The target is the biotin attachment protein from Burkholderiales: MKSICAIVSGRVIQCLRLEGDQVQPGDEVLKIESMKMEIPVETEISGCIAKWLVKEGDDVQEGQVVAELS

The starting antibody Fv, with VH and VL each numbered sequentially: VH: EVQLVESGGGVVQPGRSLRLSCAASGFTFSDYYMHWVRQAPGKGPEWVAVINWDGGGTHSADSVKGRFTISRDNSFNTLYLQMNSLGPEDTAVYYCARDREDNYRRLGGLGMDFWGQGTLVTVSS VL: QSVLTQPPSVSGAPGQRVTISCTGSSSKIIKEYRVHWYQQLPGRAPKLLIFDNNKRPSGVPDRFSGSKSGTSASLAITGLQTEDEAYYYCQSVDLSTQTGVFGGGTKVTVL

Modelled complex:
Amino acid sequence: MKSICAIVSGRVIQCLRLEGDQVQPGDEVLKIESMKMEIPVETEISGCIAKWLVKEGDDVQEGQVVAELS
Amino acid sequence: EVQLVESGGGVVQPGRSLRLSCAASGFTFSDYYMHWVRQAPGKGPEWVAVINWDGGGTHSADSVKGRFTISRDNSFNTLYLQMNSLGPEDTAVYYCARDREDNYRRLGGLGMDFWGQGTLVTVSS
Amino acid sequence: QSVLTQPPSVSGAPGQRVTISCTGSSSKIIKEYRVHWYQQLPGRAPKLLIFDNNKRPSGVPDRFSGSKSGTSASLAITGLQTEDEAYYYCQSVDLSTQTGVFGGGTKVTVL
């Protein structure tokens, strides 16, 4: 199972992709608020967004799995 | 009038714990990120931790991570710092500070527009 | 060790101009992130003097000014007065460690 992880601890602002979207390395997929800054999370791998494990307003920790890819 | 009043400081032996409190008044406490900043004798300030308005998000300095926990109770307008496993390097005046309102969503967003008077923590055998 | 470097002291006569530099150990910290400045009088808590690189809070005289260029930030005090004798600290964030950071401080002495 391939996954995308949060790169900082913070609060989810926006999921930028939908389940079913194809992504490539470097694509921005999520924005997190951390220390009053908006931080984009990029995928490091290619794949299709199979499942979001988080939503807007959720608190996340650095390293937490936020999406599964297929 | 904005007031921040720290309490809970004192002299403790290494390895012990303390809990600091900061009573806030004169502003809507639940609208603000809050900080702890410490200053060792003869040294400049060292940022310790920050907590967002509802307590859901926190960050802390590497020097205290795993030992110190910032928290807040918005019903009682109070900020806390739980300090565990204290060592001599933790000896400092501990300040409660309010983050600037409207400094969100920008790079470099943290800034402290009001500071309390501090409470002294001395870790000594 | 401070991520932000300041000179340990500067001095000037009344009425003169002094400047204080603040240089990040990473160009990204100063270049990408906003810098704030605090004044700390002896025996007192720090007080916000300049925020967002160059903005003054209400009540701070216009003889205090901030600027940022490339990898460095600067605080300038013109018309130096005896009450300006204090420690001055720059502050920013380090996103790679997710921490706030202060400079080591600069003592301003009025001759």

All structures and binding outcomes here come from computation, and none has been measured.

## Design 1: VH 107 and 108

In CDR-H3, the swaps are L to P at position 107 and G to L at position 108. L107 rests against target M37, while G108 has no lasting contact. For this variant, predicted affinity declines sharply.

The complex cannot be modelled reliably. Adding proline and removing glycine both restrict a backbone, so either may distort the loop.

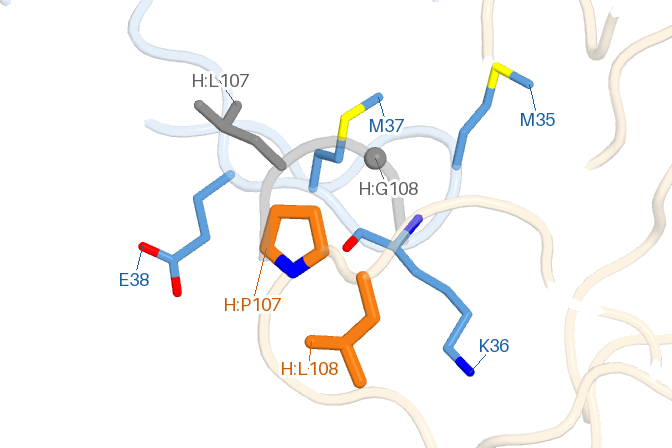
VH L to P at 107 and G to L at 108, overlaid on the earlier pose near target M35 to E38, with old side chains gray, new ones orange and target residues blue. Only one of the repeated predictions is pictured each time, with dashes for its possible hydrogen bonds; the text goes by what most predictions agree on, which may be fewer bonds.

## Design 2: VL 99

In CDR-L3, the swap is T to D at position 99, where threonine grazes target M35. This is expected to weaken the complex greatly.

No dependable binding arrangement emerges. A charge may be unwelcome beside the nonpolar methionine, or the loop may need threonine for its shape.

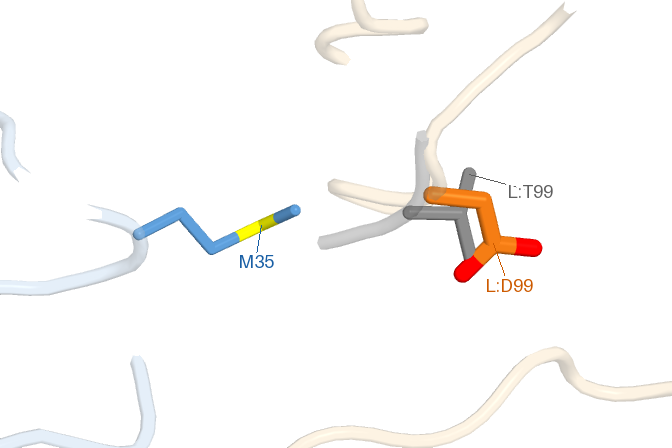
VL T to D at 99, overlaid on the earlier pose beside target M35.

## Design 3: VH 104 and VL 98

The swaps are Y to E at VH position 104, in CDR-H3, and Q to A at VL position 98, in CDR-L3. Y104 brushes target K36. Q98 lies against target V8 and M35 and hydrogen-bonds to E62 and the S9 backbone. The prediction is a loss in affinity.

The antibody shifts, with A98 meeting target I39 and E104 finding no partner. VH Y33 loses its hydrogen bond to target E33, and VH D54 its salt bridge to target R11. Glutamine's bonds may help hold the original orientation.

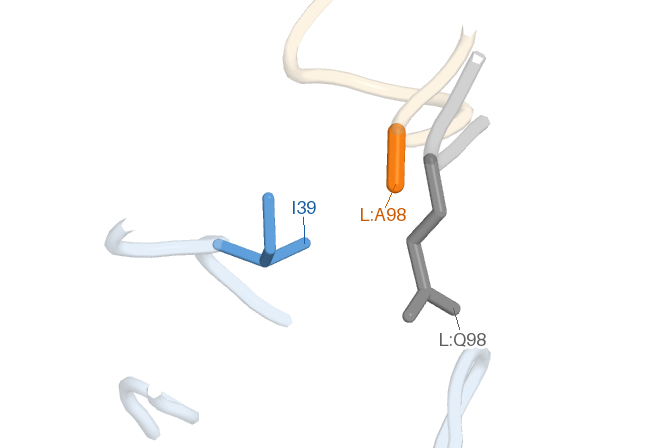
VL Q to A at 98 near target I39, with the old binder overlaid on the new pose.

## Design 4: VH 33 and 109

The swaps are Y to P at position 33, in CDR-H1, and G to A at position 109, in CDR-H3. Y33 hydrogen-bonds to target E33 and leans on K36, while G109 skims target M35, K36 and M37. Modelled affinity falls steeply.

The antibody's placement becomes uncertain. Proline cannot supply tyrosine's hydroxyl, and alanine may crowd a close approach, so either could be responsible.

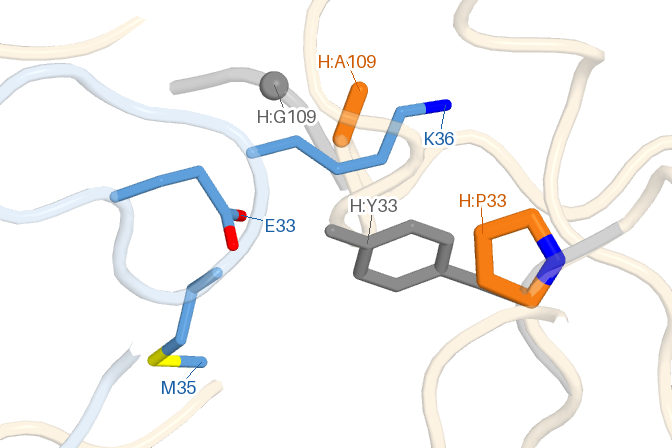
VH Y to P at 33 and G to A at 109, overlaid on the earlier pose near target E33, M35 and K36.

## Design 5: VL 98

Now Q to A at position 98 is made alone, at the residue contacting target V8, S9, M35 and E62. The swap is expected to weaken the complex.

The model yields no trustworthy arrangement. This swap is costly by itself, probably because alanine lacks glutamine's reach and hydrogen-bonding amide.

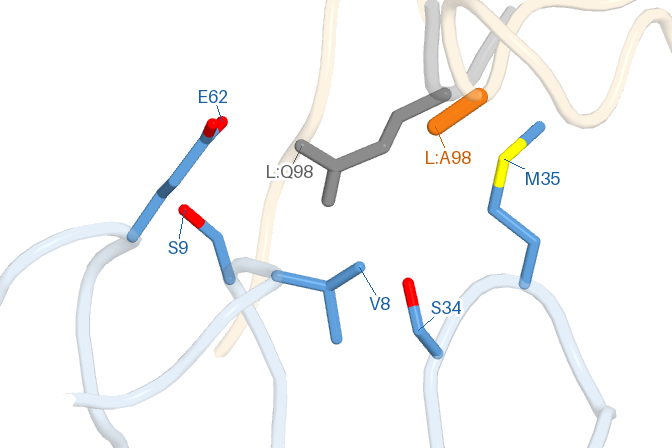
VL Q to A at 98, overlaid on the earlier pose near target V8, S9, M35 and E62.

## Design 6: VH 52 and VL 30

The swaps are N to Y at VH position 52, in CDR-H2, and I to G at VL position 30, in CDR-L1. N52 just reaches target R11, and I30 has no regular partner. The result is a predicted gain in affinity, and both swaps carry forward in the best design so far.

Y52 lies against target R11 and E33, hydrogen-bonding to E33's side chain and backbone. G30 stays off the interface. The larger polar ring is the likelier contributor, though it is not tested alone.

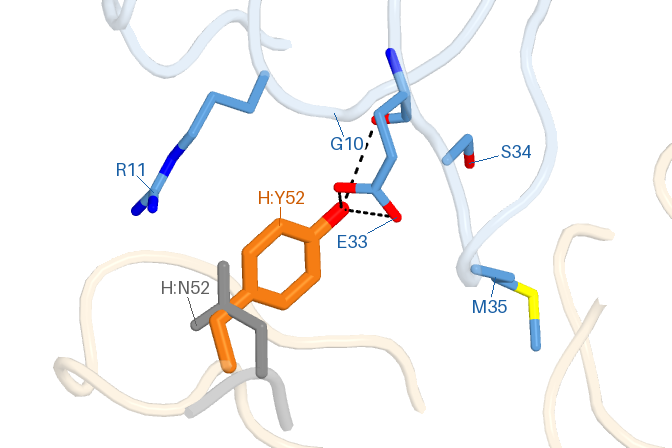
VH N to Y at 52, near target R11 and E33.

## Design 7: VH 57 and VL 95

The swaps are G to F at VH position 57, in CDR-H2, and L to G at VL position 95, in CDR-L3. G57 grazes target R11 and D59, while L95 covers target M37 and I39. Predicted affinity declines sharply.

F57 meets target S9, G10 and D59, but G95 loses leucine's contacts, and VL Q98 loses its bond to target S9. Uncovering the hydrophobic patch may outweigh the new packing, or the ring may crowd its surroundings.

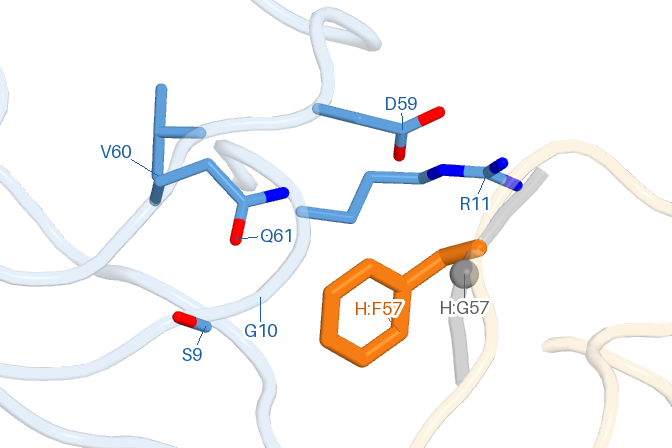
VH G to F at 57, near target S9, G10 and D59.

## Design 8: VL 93 and 100

In CDR-L3, the swaps are V to I at position 93 and G to V at position 100. V93 sits against target M35, which G100 only brushes. The pair is expected to strengthen the complex, and both swaps are kept.

I93 spans target M35 and M37, while V100 stays marginal. VH L110 gains a backbone hydrogen bond with target M35. Slightly more hydrocarbon probably fits the methionines more snugly, though the credit cannot be divided.

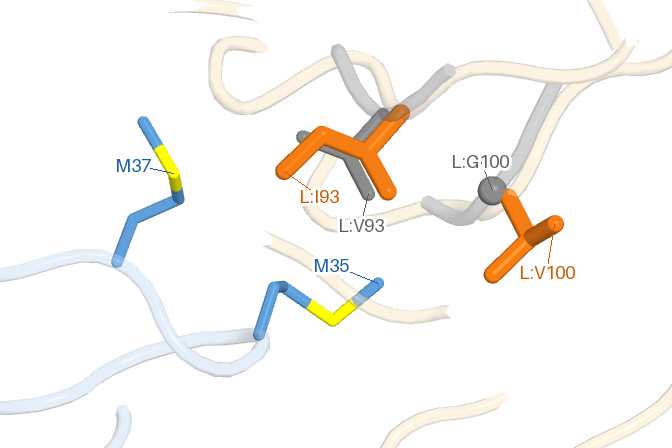
VL V to I at 93 and G to V at 100, beside target M35 and M37.

## Design 9: VH 52 and 110

The swaps are Y to W at position 52 and, in CDR-H3, L to I at position 110. Y52 contacts target R11 and hydrogen-bonds to E33. L110 rests on target M35 and K36, with a backbone bond to M35. The model gives a loss in affinity.

W52 meets target G10 and R11 but leaves E33. I110 keeps the packing without the backbone bond, and VL Q98 loses its bond to target E62. Tryptophan's bulk or isoleucine's branching may disturb the fit.

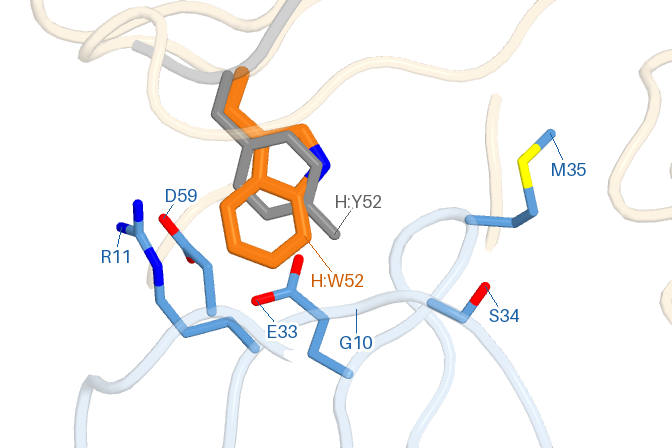
VH Y to W at 52, near target G10, R11 and E33.

## Design 10: VH 52 and 53

The swaps are Y to H at position 52 and W to Y at position 53. Both old rings lie against target R11, and Y52 also bonds to E33. Predicted affinity holds about steady, so the best design so far stands.

H52 hydrogen-bonds to target R11, Y53 hardly reaches it, and VH D102 gains a salt bridge to target K36. These new bonds may offset the lost ones, suggesting that Y52's bonds to E33 are replaceable.

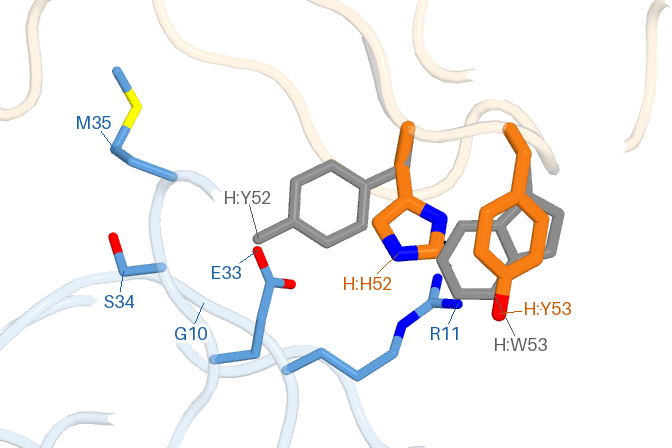
VH Y to H at 52 and W to Y at 53, near target R11 and E33.

## Design 11: VH 107 and 110

The swaps are L to W at position 107 and L to M at position 110. L107 now contacts target E38, and L110 holds target M35 and K36. The pair is expected to leave the complex essentially unchanged and is not kept.

W107 covers target M37 and E38, while M110 retains the packing but not the backbone bond. Both sites seem to accept other large hydrophobic residues, although a gain could be masking a loss.

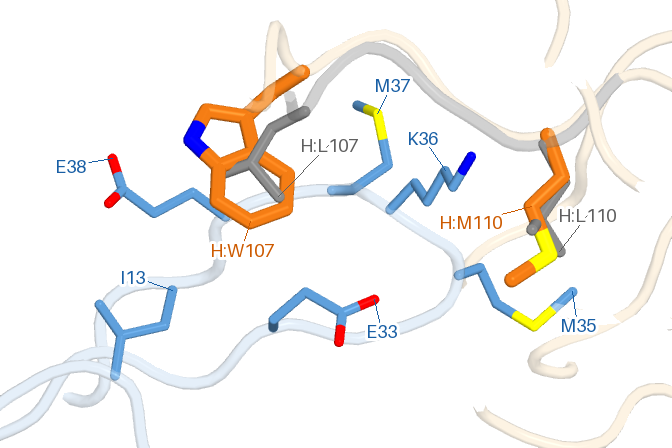
VH L to W at 107 and L to M at 110, near target M35 to E38.

## Design 12: VH 57 and 113

The swaps are G to I at position 57 and, in CDR-H3, D to G at position 113. G57 skims target R11 and D59, and D113 has no consistent contact. The prediction is a gain in affinity, and both swaps carry forward.

I57 settles against target G10 and D59, and VH Y52 gains a bond to the target M35 backbone. Isoleucine plausibly fills the space glycine leaves empty. G113 makes no contact but could act through loop shape or charge.

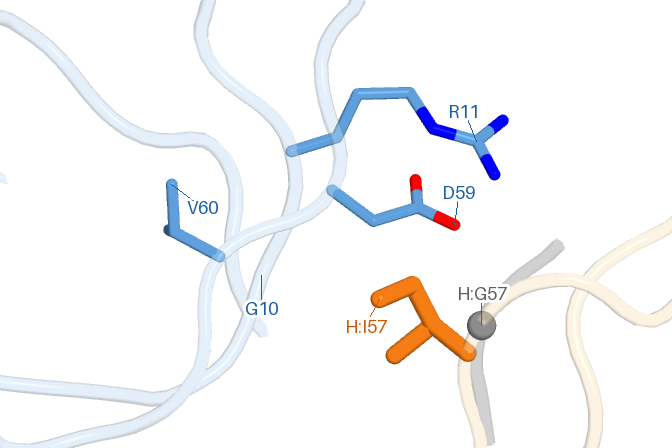
VH G to I at 57, near target G10 and D59.

## Design 13: VL 100

The swap is V to Y at position 100, where valine lightly touches target M35. Computed affinity drops steeply.

Y100 packs against M35, yet VH D99 and L107 lose their packing on target K36. The ring may be too large here, displacing CDR-H3. An added contact need not improve a design.

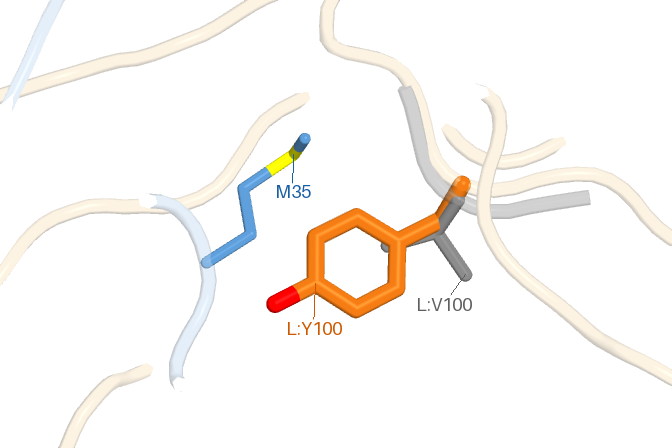
VL V to Y at 100, beside target M35.

## Design 14: VH 54

In CDR-H2, the swap is D to Y at position 54, where aspartate forms a salt bridge with target R11. This is expected to strengthen the complex, giving a new best design so far.

Y54 lies against target R11 and D59 and hydrogen-bonds to D59. A neutral, polar ring can serve both charged neighbours, which probably outweighs a salt bridge made close to another acid.

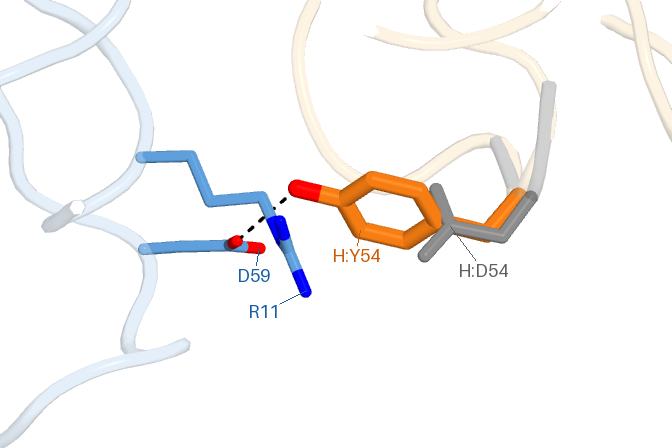
VH D to Y at 54, near target R11 and D59.

## Design 15: VH 54 and 99

The swaps are Y to F at position 54 and, in CDR-H3, D to E at position 99. Y54 engages target R11 and D59, and D99 forms a salt bridge with target K36. The model gives a large loss in affinity.

E99 keeps the bridge, but F54 loses steady contact, and VH Y52 loses its bond to the target E33 backbone. The hydroxyl may be what anchors the ring, though the longer acid could also strain the fit.

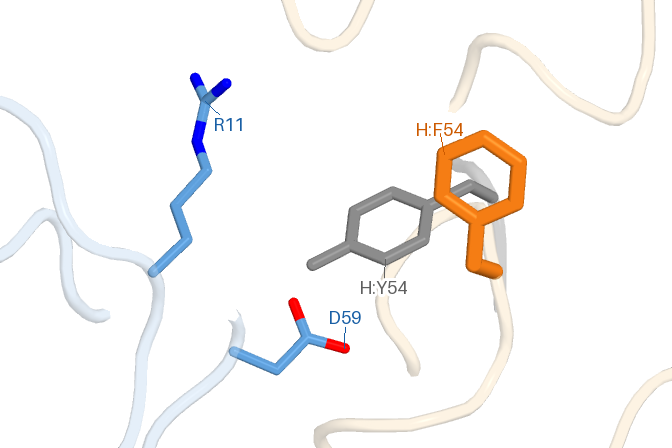
VH Y to F at 54, near target R11 and D59.

## Design 16: VH 103 and 109

In CDR-H3, the swaps are N to Q at position 103 and G to E at position 109. N103 brushes target K36, and G109 now shares a backbone hydrogen bond with it. Predicted affinity declines sharply.

Q103 has no partner, E109 only skims the target, and the backbone bonds from VH 109 and 110 disappear. Together with design 4, this suggests little room for a side chain at 109, though neither design isolates it.

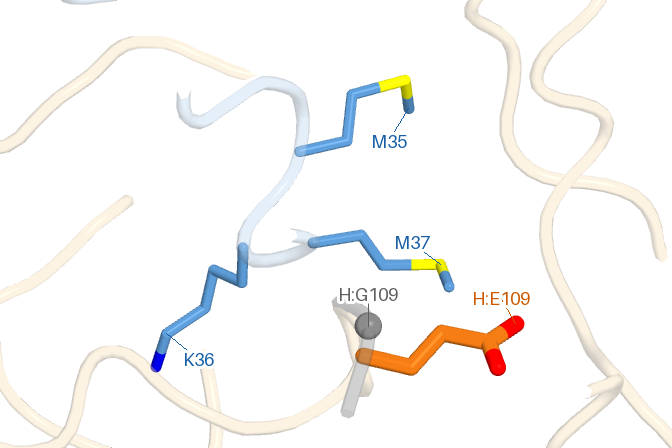
VH G to E at 109, near target M35, K36 and M37.

## Design 17: VL 98 and 99

The swaps are Q to V at position 98 and T to V at position 99. Q98 touches target V8 and bonds to S9 and E62, while T99 grazes target M35. The pair is expected to weaken the complex greatly.

V98 meets target M35 without hydrogen bonds, V99 stays peripheral, and VL L95 leaves target I39. As with alanine, nonpolar packing seems unable to replace glutamine's amide, and losing threonine may add to the cost.

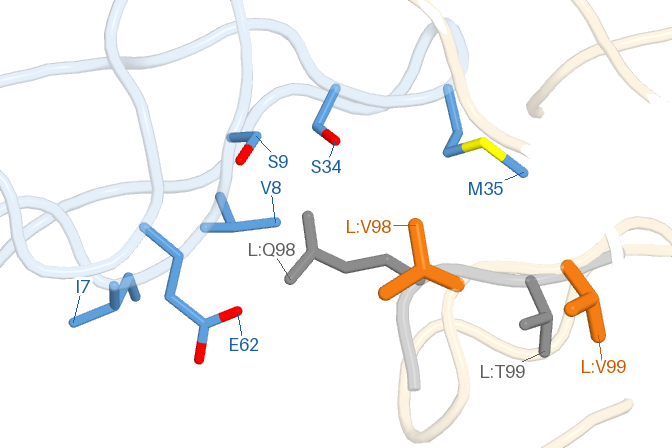
VL Q to V at 98 and T to V at 99, near target V8, S9, M35 and E62.

## Design 18: VH 104 and VL 95

The swaps are Y to F at VH position 104 and L to D at VL position 95. Y104 now rests on target R11 and E33, and L95 on target M37 and I39. The prediction is a large loss in affinity.

F104 loses steady contact, D95 scarcely reaches I39, and VL I93 leaves target M37. A charge likely suits this hydrophobic patch poorly, and the missing hydroxyl may also matter.

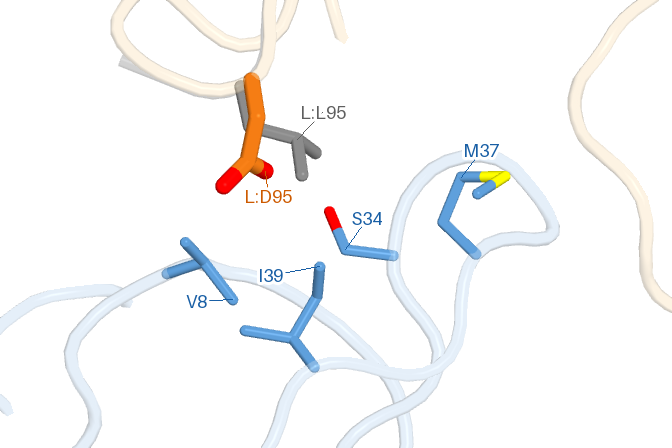
VL L to D at 95, near target M37 and I39.

## What this target wants

The best overall is design 14, with a confidently modelled interface and far better predicted binding than the start. It carries VH Y52, Y54, I57 and G113, and VL G30, I93 and V100.

Its sequence is: VH: EVQLVESGGGVVQPGRSLRLSCAASGFTFSDYYMHWVRQAPGKGPEWVAVIYWYGGITHSADSVKGRFTISRDNSFNTLYLQMNSLGPEDTAVYYCARDREDNYRRLGGLGMGFWGQGTLVTVSS VL: QSVLTQPPSVSGAPGQRVTISCTGSSSKIGKEYRVHWYQQLPGRAPKLLIFDNNKRPSGVPDRFSGSKSGTSASLAITGLQTEDEAYYYCQSIDLSTQTVVFGGGTKVTVL

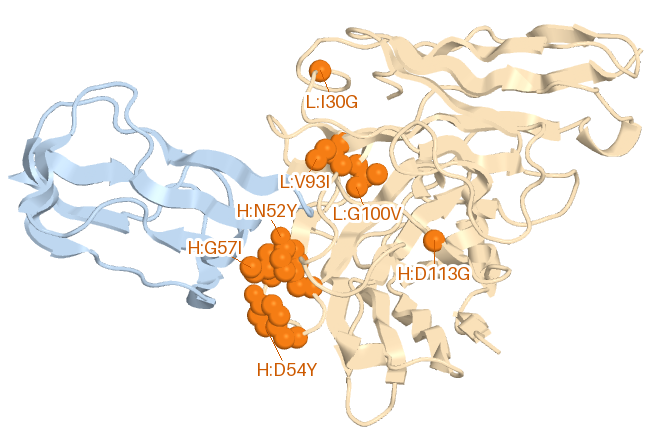
The final complex, with the target pale blue, the binder pale orange and side chains differing from the start as orange spheres.

The predictions favor a close grip on target M35, K36 and M37. VH D99 supplies an acid for K36, while VH G108, G109 and L110 bond backbone to backbone with this loop. Hydrophobic VH L110 and VL I93 and L95, together with VL Y33, cover the methionines and target I39.

Around target R11, E33 and D59, they favor rings that can hydrogen-bond, at VH 33, 52, 53, 54 and 104, with isoleucine filling VH 57. VL 98 needs glutamine's reach to target S9 and E62. Only the swaps at VH 54 and VL 98, 99 and 100 are tested singly, so the other preferences are less certain.

The predictions argue against acids at VL 95 and 99, a large ring at VL 100, short nonpolar residues at VL 98, proline at VH 33 or 107, side chains at VH 108 or 109, and removing the hydroxyl at VH 54 or 104.